Researcher: The target is the CRISPR-associated endoribonuclease Cas2 from Pyrodictiaceae: MIVIVAYDISDDYKRDRAAKLLLSMGFQRIQRSLYAARGGREKARQVAAALKRIIDPVTDRVDIILVHDHTWETRIVIGEGANIPGAKPKPGVTLA

The starting antibody Fv, numbered sequentially along each chain, is: VH: QVQLQQSGGGLVQPGGSMKIFCAASGFLSRFRSVDWVRQSPEKGLEWVAEIFSKLFDYETYYAESVKGRFTITRDDSKSRMSLQMNSLRAEDTGIYYCSGLLDDIYYWGQGTTVTVSS VL: DIQLTQTPLSLPVSLGDQASISCRSSQSLGESPLNNGLHWYLQKPGQSPKLLIYKASNRASGVPDRFSGSGSGTDFTLKISSVEAEDLGVYFCSQSISLLTFGGGTKLEIK

Backbone model:
Amino acid sequence: MIVIVAYDISDDYKRDRAAKLLLSMGFQRIQRSLYAARGGREKARQVAAALKRIIDPVTDRVDIILVHDHTWETRIVIGEGANIPGAKPKPGVTLA
Amino acid sequence: QVQLQQSGGGLVQPGGSMKIFCAASGFLSRFRSVDWVRQSPEKGLEWVAEIFSKLFDYETYYAESVKGRFTITRDDSKSRMSLQMNSLRAEDTGIYYCSGLLDDIYYWGQGTTVTVSS
Amino acid sequence: DIQLTQTPLSLPVSLGDQASISCRSSQSLGESPLNNGLHWYLQKPGQSPKLLIYKASNRASGVPDRFSGSGSGTDFTLKISSVEAEDLGVYFCSQSISLLTFGGGTKLEIK
Repeated sequence: MIVIVAYDISDDYKRDRAAKLLLSMGFQRIQRSLYAARGGREKARQVAAALKRIIDPVTDRVDIILVHDHTWETRIVIGEGANIPGAKPKPGVTLA
Repeated sequence: QVQLQQSGGGLVQPGGSMKIFCAASGFLSRFRSVDWVRQSPEKGLEWVAEIFSKLFDYETYYAESVKGRFTITRDDSKSRMSLQMNSLRAEDTGIYYCSGLLDDIYYWGQGTTVTVSS
Repeated sequence: DIQLTQTPLSLPVSLGDQASISCRSSQSLGESPLNNGLHWYLQKPGQSPKLLIYKASNRASGVPDRFSGSGSGTDFTLKISSVEAEDLGVYFCSQSISLLTFGGGTKLEIK
């Protein structure tokens, strides 16, 4: 299973905290606000609890999606994403 | 000043049930989350359960050791939370603290003792 | 889960000594400001845990200047510059960056 986290966080400080939290939990940055890692339901629940301690629930949003490895590996990727800090090049994103 | 006041507790037989309470002196709704943490000589401080605020849909989390037996609830209109403990075991014996996260700081109640013994 | 390991388990001191307590996390808690999830508590006999240091280095209200916290990443330290009798008890570190977890405690006691 792959845990995908997408967020829209208004405050710059909170957004940086969220990004660093996800990296510390073994997520890889796919896009500026899109992260992915190997893990199942338990990892998804742990990430949800951690992000609830950071975000403003009125202005911010987080979506956490579980997909099978095959679904993730066969996703359509368009563009190189050269301006995405720390993101891995396409294709074949290696997840930690 | 923010205060968490606990009530309930006492002696219960193995397999029995008990409910313990925690009341906030201000509005409980201000707490981003509220928790139960227990303490025993064998395990030290051990997190038990968490319930988030209404803005997070009152989502609950439980330690594996209590899943299916314990139920955390939160009533913001009464400024009170509770822990329903069913199928109690000797290893559930300890001092139970309520704790709440407000402005990145955890506030603690005074503790209540739960003793599970024949 | 993020595991916290405290050392030493027991720390005998004389009054006026410096004391140093270590807390190591199983995962990086990051650099400042990500350290805002690492806290230190003192529990005196018969009392609930009382906050001493929050966000790794900030003293809670009413905590004397002899207490200081430092650290980042996986390694955190609580220091007491000159131990007083009222400082005796069990010290715990805690992290709230993920699900709440606690160190095993360090008992500060007189030699």

Modeller: All structures and outcomes here are predictions from models of the complex, not measurements.

Researcher: What does VH Phe56 to Tyr do?

Modeller: The starting design has no reliable placement on the target, so Phe56 has no assignable contacts. The edit is predicted to destabilize the complex and is dropped. The placement stays uncertain, leaving no structural explanation.

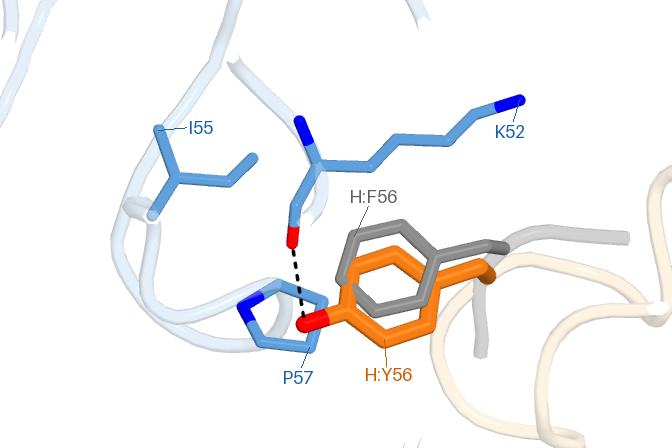
VH Phe56 to Tyr near target Lys52, Ile55 and Pro57, with the old side chain gray, the new one orange and target residues blue. Each close-up shows one of several predicted models, with close polar atoms joined by dashes; the text goes by what most predictions agree on, which may be fewer bonds.

Researcher: And VH Ser53 to Met, in CDR-H2?

Modeller: Ser53 likewise has no assignable contacts. This edit is predicted to stabilize the complex greatly, giving the best design so far. The antibody now adopts a defined position, yet Met53 makes no consistent target contact. Its effect may be indirect, perhaps through the loop's shape.

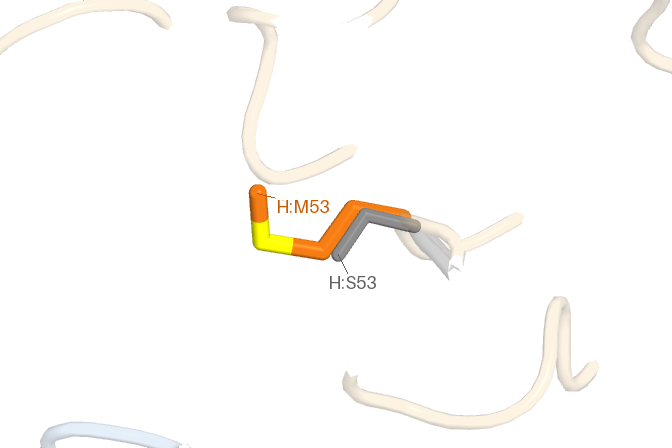
VH Ser53 to Met, with no target residue close enough to be drawn.

Researcher: Building on that, what about VH Glu50 to Gln with VL Asn36 to Gln?

Modeller: VH Glu50 forms a salt bridge with target Arg53, and VL Asn36 hydrogen-bonds to target Tyr13. The pair is predicted to destabilize the complex severely, so neither is kept. The antibody loses its defined position. Neutralizing the arginine's partner is a plausible cause, but the longer VL side chain could also contribute.

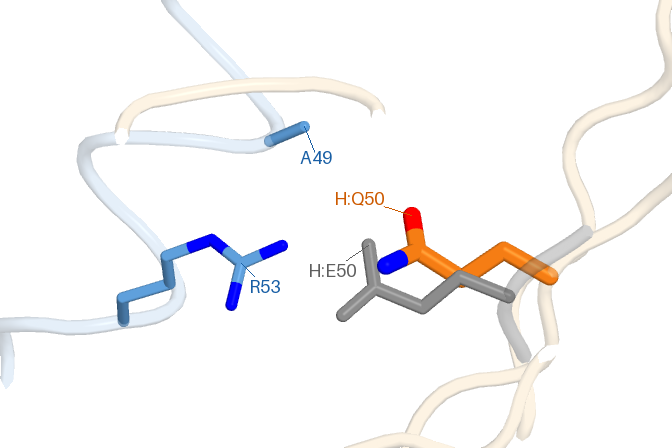
VH Glu50 to Gln near target Ala49 and Arg53.

Researcher: How does VH Glu59 to His fare?

Modeller: Glu59 makes salt bridges with target Arg45 and Lys52. Predicted stability is essentially unchanged, and glutamate stays. Histidine hydrogen-bonds to and rests against target Lys52, while VL Ile97 loses contact with target Leu21. The new interactions may roughly offset the lost ones.

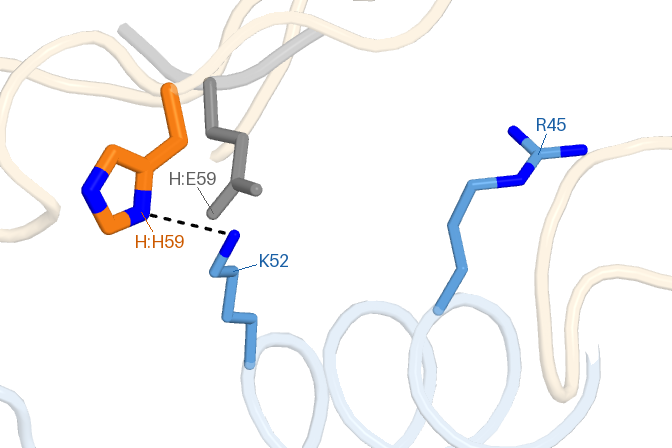
VH Glu59 to His near target Arg45 and Lys52.

Researcher: What about VL Leu34 to Phe together with VL Ser96 to Thr?

Modeller: Leu34, in CDR-L1, lies against target Tyr13, Asp16 and Lys20, while Ser96, in CDR-L3, grazes target Arg53. These edits are predicted to destabilize the complex and are set aside. Phe34 retains only Lys20, Thr96 still grazes Arg53, and VL Asp1 approaches the similarly charged target Glu42. Lost packing and repulsion may both matter, though the edits cannot be judged separately.

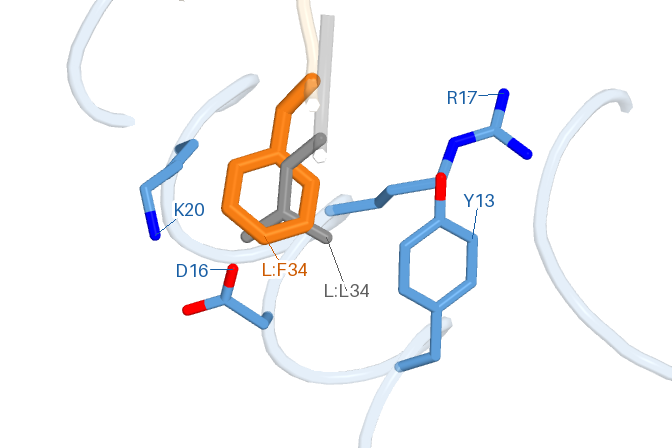
VL Leu34 to Phe near target Tyr13, Asp16, Arg17 and Lys20.

Researcher: And VH Arg32 to Ser with VL Gln27 to Tyr?

Modeller: Arg32, in CDR-H1, hydrogen-bonds to the target backbone at Lys52 and Ile55 and leans on target Arg53, though it sits near the target's positive Lys14. VL Gln27 brushes target Ser24 and Met25. The prediction is a strongly destabilized complex, so both edits are discarded. No dependable arrangement remains. Serine is probably too short to reach that backbone, but the tyrosine's share is unknown.

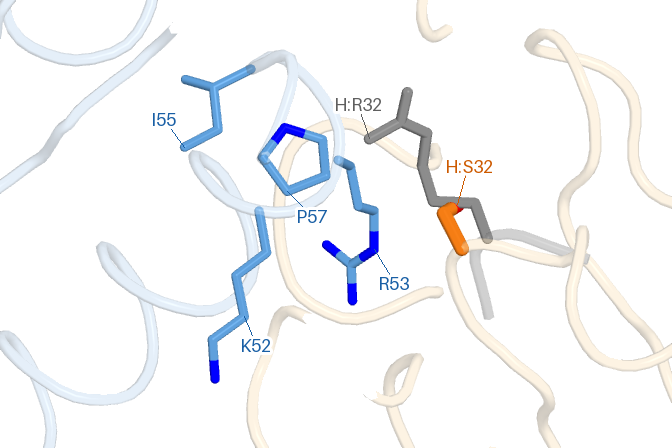
VH Arg32 to Ser near target Lys52, Arg53, Ile55 and Pro57.

Researcher: What happens with VH Phe52 to Ile?

Modeller: This CDR-H2 ring lies across Ala49, Lys52 and Arg53 on a target helix. Isoleucine is predicted to destabilize the complex sharply and is not kept. The antibody can no longer be placed reliably. A compact, branched side chain probably cannot cover the alanine and the long lysine and arginine stems as a flat ring does.

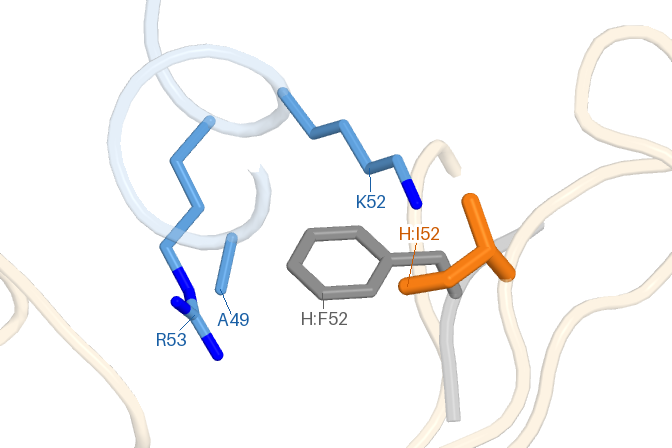
VH Phe52 to Ile near target Ala49, Lys52 and Arg53.

Researcher: And VH Phe52 to Leu?

Modeller: The ring starts from those same contacts. Leucine, too, is predicted to destabilize the complex greatly, so phenylalanine stays. The placement again becomes uncertain. Moving the branch point offers no rescue, suggesting that hydrophobicity without the ring's breadth is insufficient.

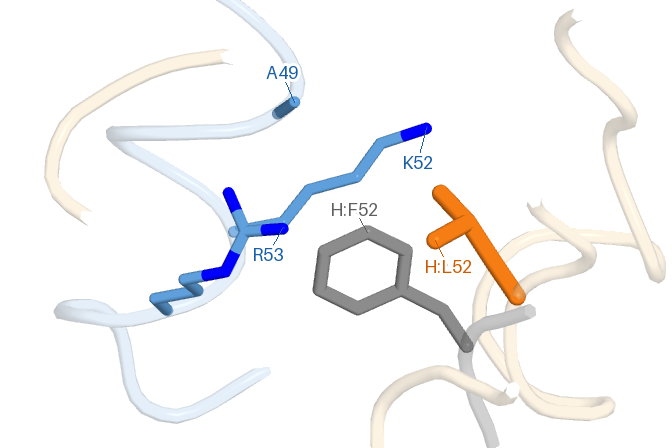
VH Phe52 to Leu near target Ala49, Lys52 and Arg53.

Researcher: What does VH Phe56 to Tyr do now that VH Met53 is present?

Modeller: Here Phe56 nestles against target Lys52, Ile55 and Pro57, where the helix gives way to a loop. The edit is again predicted to destabilize the complex and is dropped. Tyrosine keeps the Lys52 and Pro57 packing and hydrogen-bonds to the Lys52 backbone, but loses Ile55. The polar bond apparently does not repay that nonpolar contact.

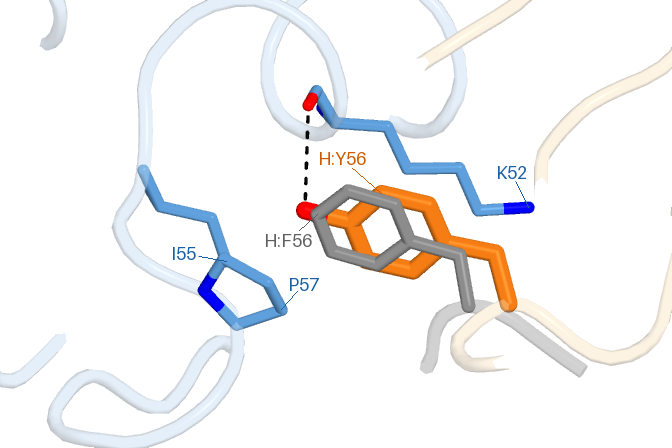
VH Phe56 to Tyr near target Lys52, Ile55 and Pro57.

Researcher: How about VH Leu55 to Val with VH Phe56 to Leu?

Modeller: Both original residues touch target Pro57, and Phe56 also meets target Lys52 and Ile55. Together the edits are predicted to destabilize the complex, and neither carries forward. Val55 still touches Pro57, while Leu56 keeps Lys52 and Pro57 but misses Ile55. That echoes the tyrosine's loss, although this trial does not isolate either edit.

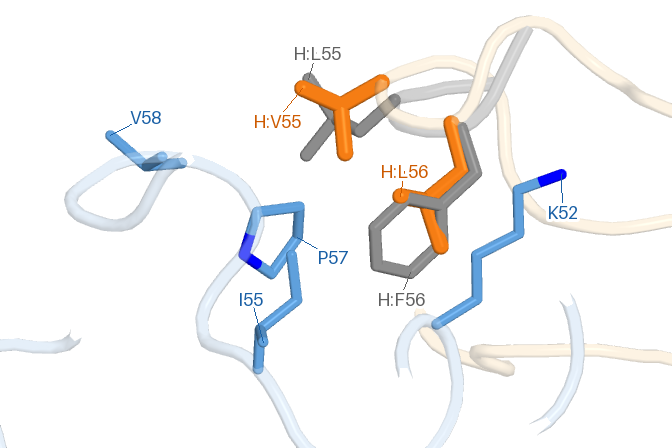
VH Leu55 to Val and Phe56 to Leu near target Lys52, Ile55, Pro57 and Val58.

Researcher: What does VL Leu99 to Phe do?

Modeller: Leu99, in CDR-L3, only skims target Gln46, Ala49 and Arg53. Phenylalanine is predicted to stabilize the complex and joins the best design so far. Its ring settles against Gln46 and Ala49, probably filling space beside the small alanine that leucine leaves open.

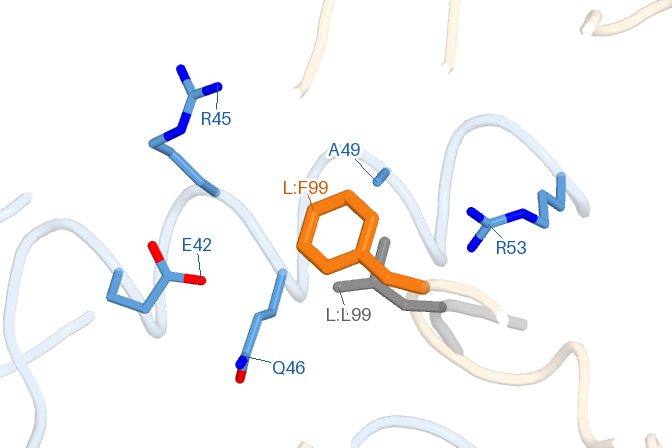
VL Leu99 to Phe near target Glu42, Arg45, Gln46, Ala49 and Arg53.

Researcher: And VH Tyr106 to Glu, in CDR-H3?

Modeller: Tyr106 has only glancing contact with target Arg53. The change is predicted to destabilize the complex, so tyrosine remains. Glutamate finds no lasting target partner despite its complementary charge, and VH Leu101 loses its packing against Arg53. The tyrosine may help hold the loop in place.

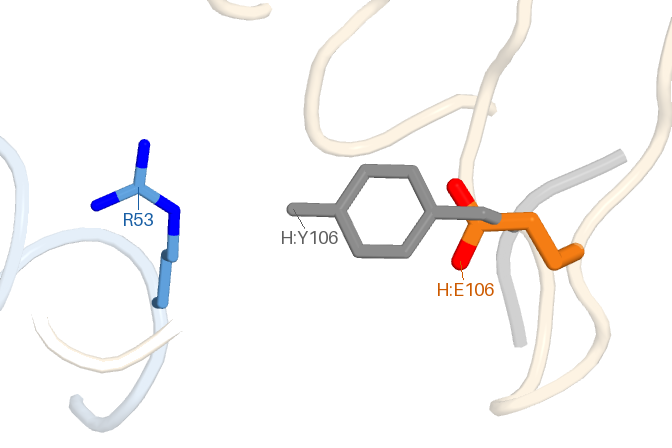
VH Tyr106 to Glu near target Arg53.

Researcher: What about VH Leu55 to Gly with VL Asn35 to Tyr?

Modeller: VH Leu55 rests on target Pro57, and VL Asn35 on target Arg17. The combination is predicted to stabilize the complex, and both edits enter the best design so far. Gly55 hardly reaches Pro57, but Tyr35 lies along target Asp16, Arg17 and Lys20 and hydrogen-bonds to Asp16. Elsewhere, VH Asp104 gains a salt bridge with target Arg17 and the VH Tyr62 backbone hydrogen-bonds to target Arg45, although VL Asp1 nears target Glu42. The tyrosine's wider coverage may explain the gain, but glycine's flexibility could contribute too.

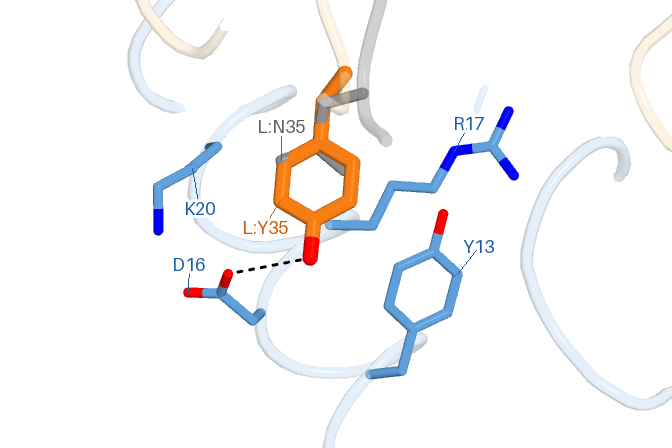
VL Asn35 to Tyr near target Tyr13, Asp16, Arg17 and Lys20.

Researcher: How does VH Phe52 to Met fare in that design?

Modeller: Phe52 still spans target Ala49, Lys52 and Arg53. Methionine is predicted to destabilize the complex severely and is rejected. It reaches only Lys52, while VH Glu59 loses its packing against that lysine and VH Tyr61 loses target Ala49. Taken with isoleucine and leucine, this suggests the ring both covers the helix and supports neighboring contacts.

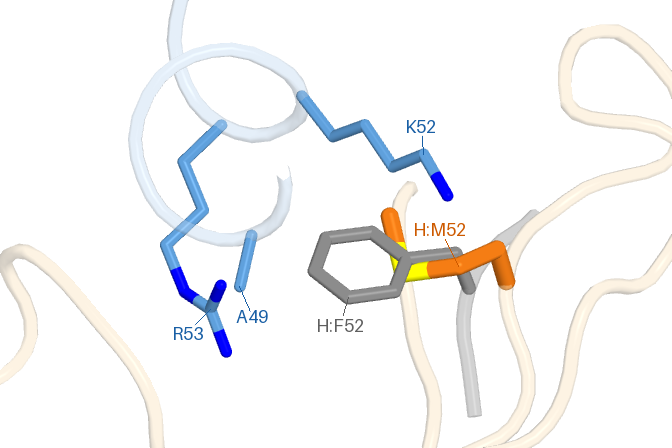
VH Phe52 to Met near target Ala49, Lys52 and Arg53.

Researcher: What happens with VH Arg32 to Tyr?

Modeller: Arg32 now hydrogen-bonds to the target backbone at Lys52, Arg53 and Ile55, still leaning on Arg53 and lying near target Lys14. Replacing it is predicted to destabilize the complex, so arginine stays. Tyrosine keeps the Arg53 packing but bonds only to the Ile55 backbone. Those lost bonds seem to outweigh any relief from charge repulsion.

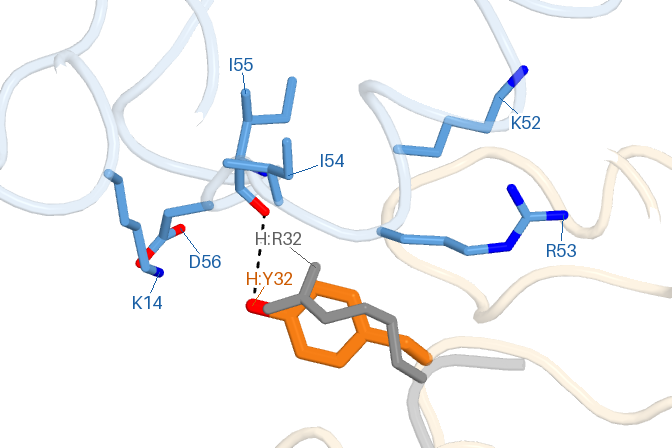
VH Arg32 to Tyr near target Lys14, Lys52, Arg53 and Ile55.

Researcher: And VH Arg32 to Trp?

Modeller: Arginine begins with the same backbone bonds and packing. Tryptophan is also predicted to destabilize the complex and is not adopted. It bonds to the target backbone at Lys52 and Ile55 and rests against Arg53, but loses the Arg53 backbone bond. A rigid ring probably cannot match arginine's flexible reach and spread of hydrogen-bond donors.

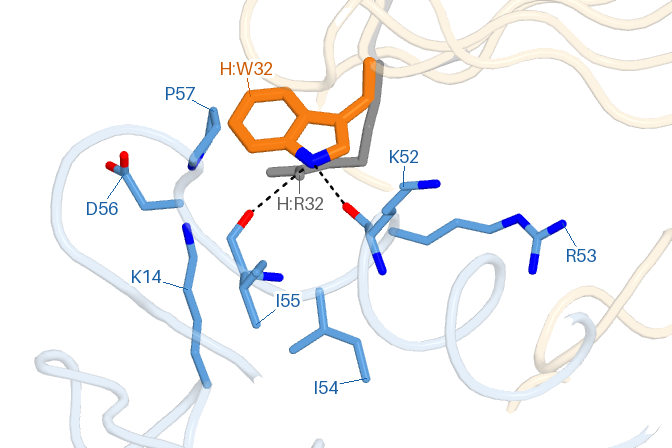
VH Arg32 to Trp near target Lys14, Lys52, Arg53, Ile55 and Pro57.

Researcher: Which design is best overall?

Modeller: It carries VH Ser53 to Met, VH Leu55 to Gly, VL Asn35 to Tyr and VL Leu99 to Phe. Together they are predicted to stabilize the complex greatly relative to the start, with moderate confidence in the modelled interface. Its sequence is: VH: QVQLQQSGGGLVQPGGSMKIFCAASGFLSRFRSVDWVRQSPEKGLEWVAEIFMKGFDYETYYAESVKGRFTITRDDSKSRMSLQMNSLRAEDTGIYYCSGLLDDIYYWGQGTTVTVSS VL: DIQLTQTPLSLPVSLGDQASISCRSSQSLGESPLYNGLHWYLQKPGQSPKLLIYKASNRASGVPDRFSGSGSGTDFTLKISSVEAEDLGVYFCSQSISFLTFGGGTKLEIK

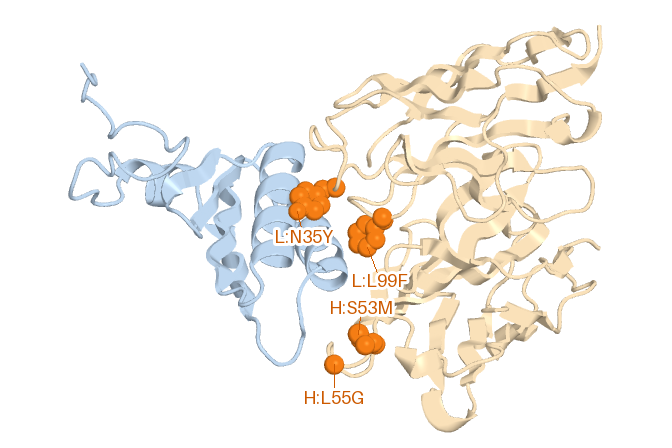
The whole final complex, with the target pale blue, the binder pale orange and side chains that differ from the start as orange spheres.

Researcher: What does this target want from a binder?

Modeller: The predictions favor aromatic rings along the target's stretch from Arg45 to Pro57: phenylalanine at VH 52, VH 56 and VL 99, alongside VH Tyr61. They favor arginine at VH 32 to bond to the backbone at the helix's end. Acidic VH Glu50, Glu59 and Asp104 pair with target Arg53, Lys52 and Arg17 respectively, though histidine is tolerated at VH 59. VL Tyr35, tried only with VH Gly55, covers the target helix around Asp16, and VH Met53 appears to help indirectly.

The predictions argue most clearly against non-aromatic replacements for VH Phe52. They also disfavor giving up VH Phe56's contact with target Ile55, putting tyrosine or tryptophan at VH 32, and placing glutamate at VH 106 merely because a target arginine is nearby.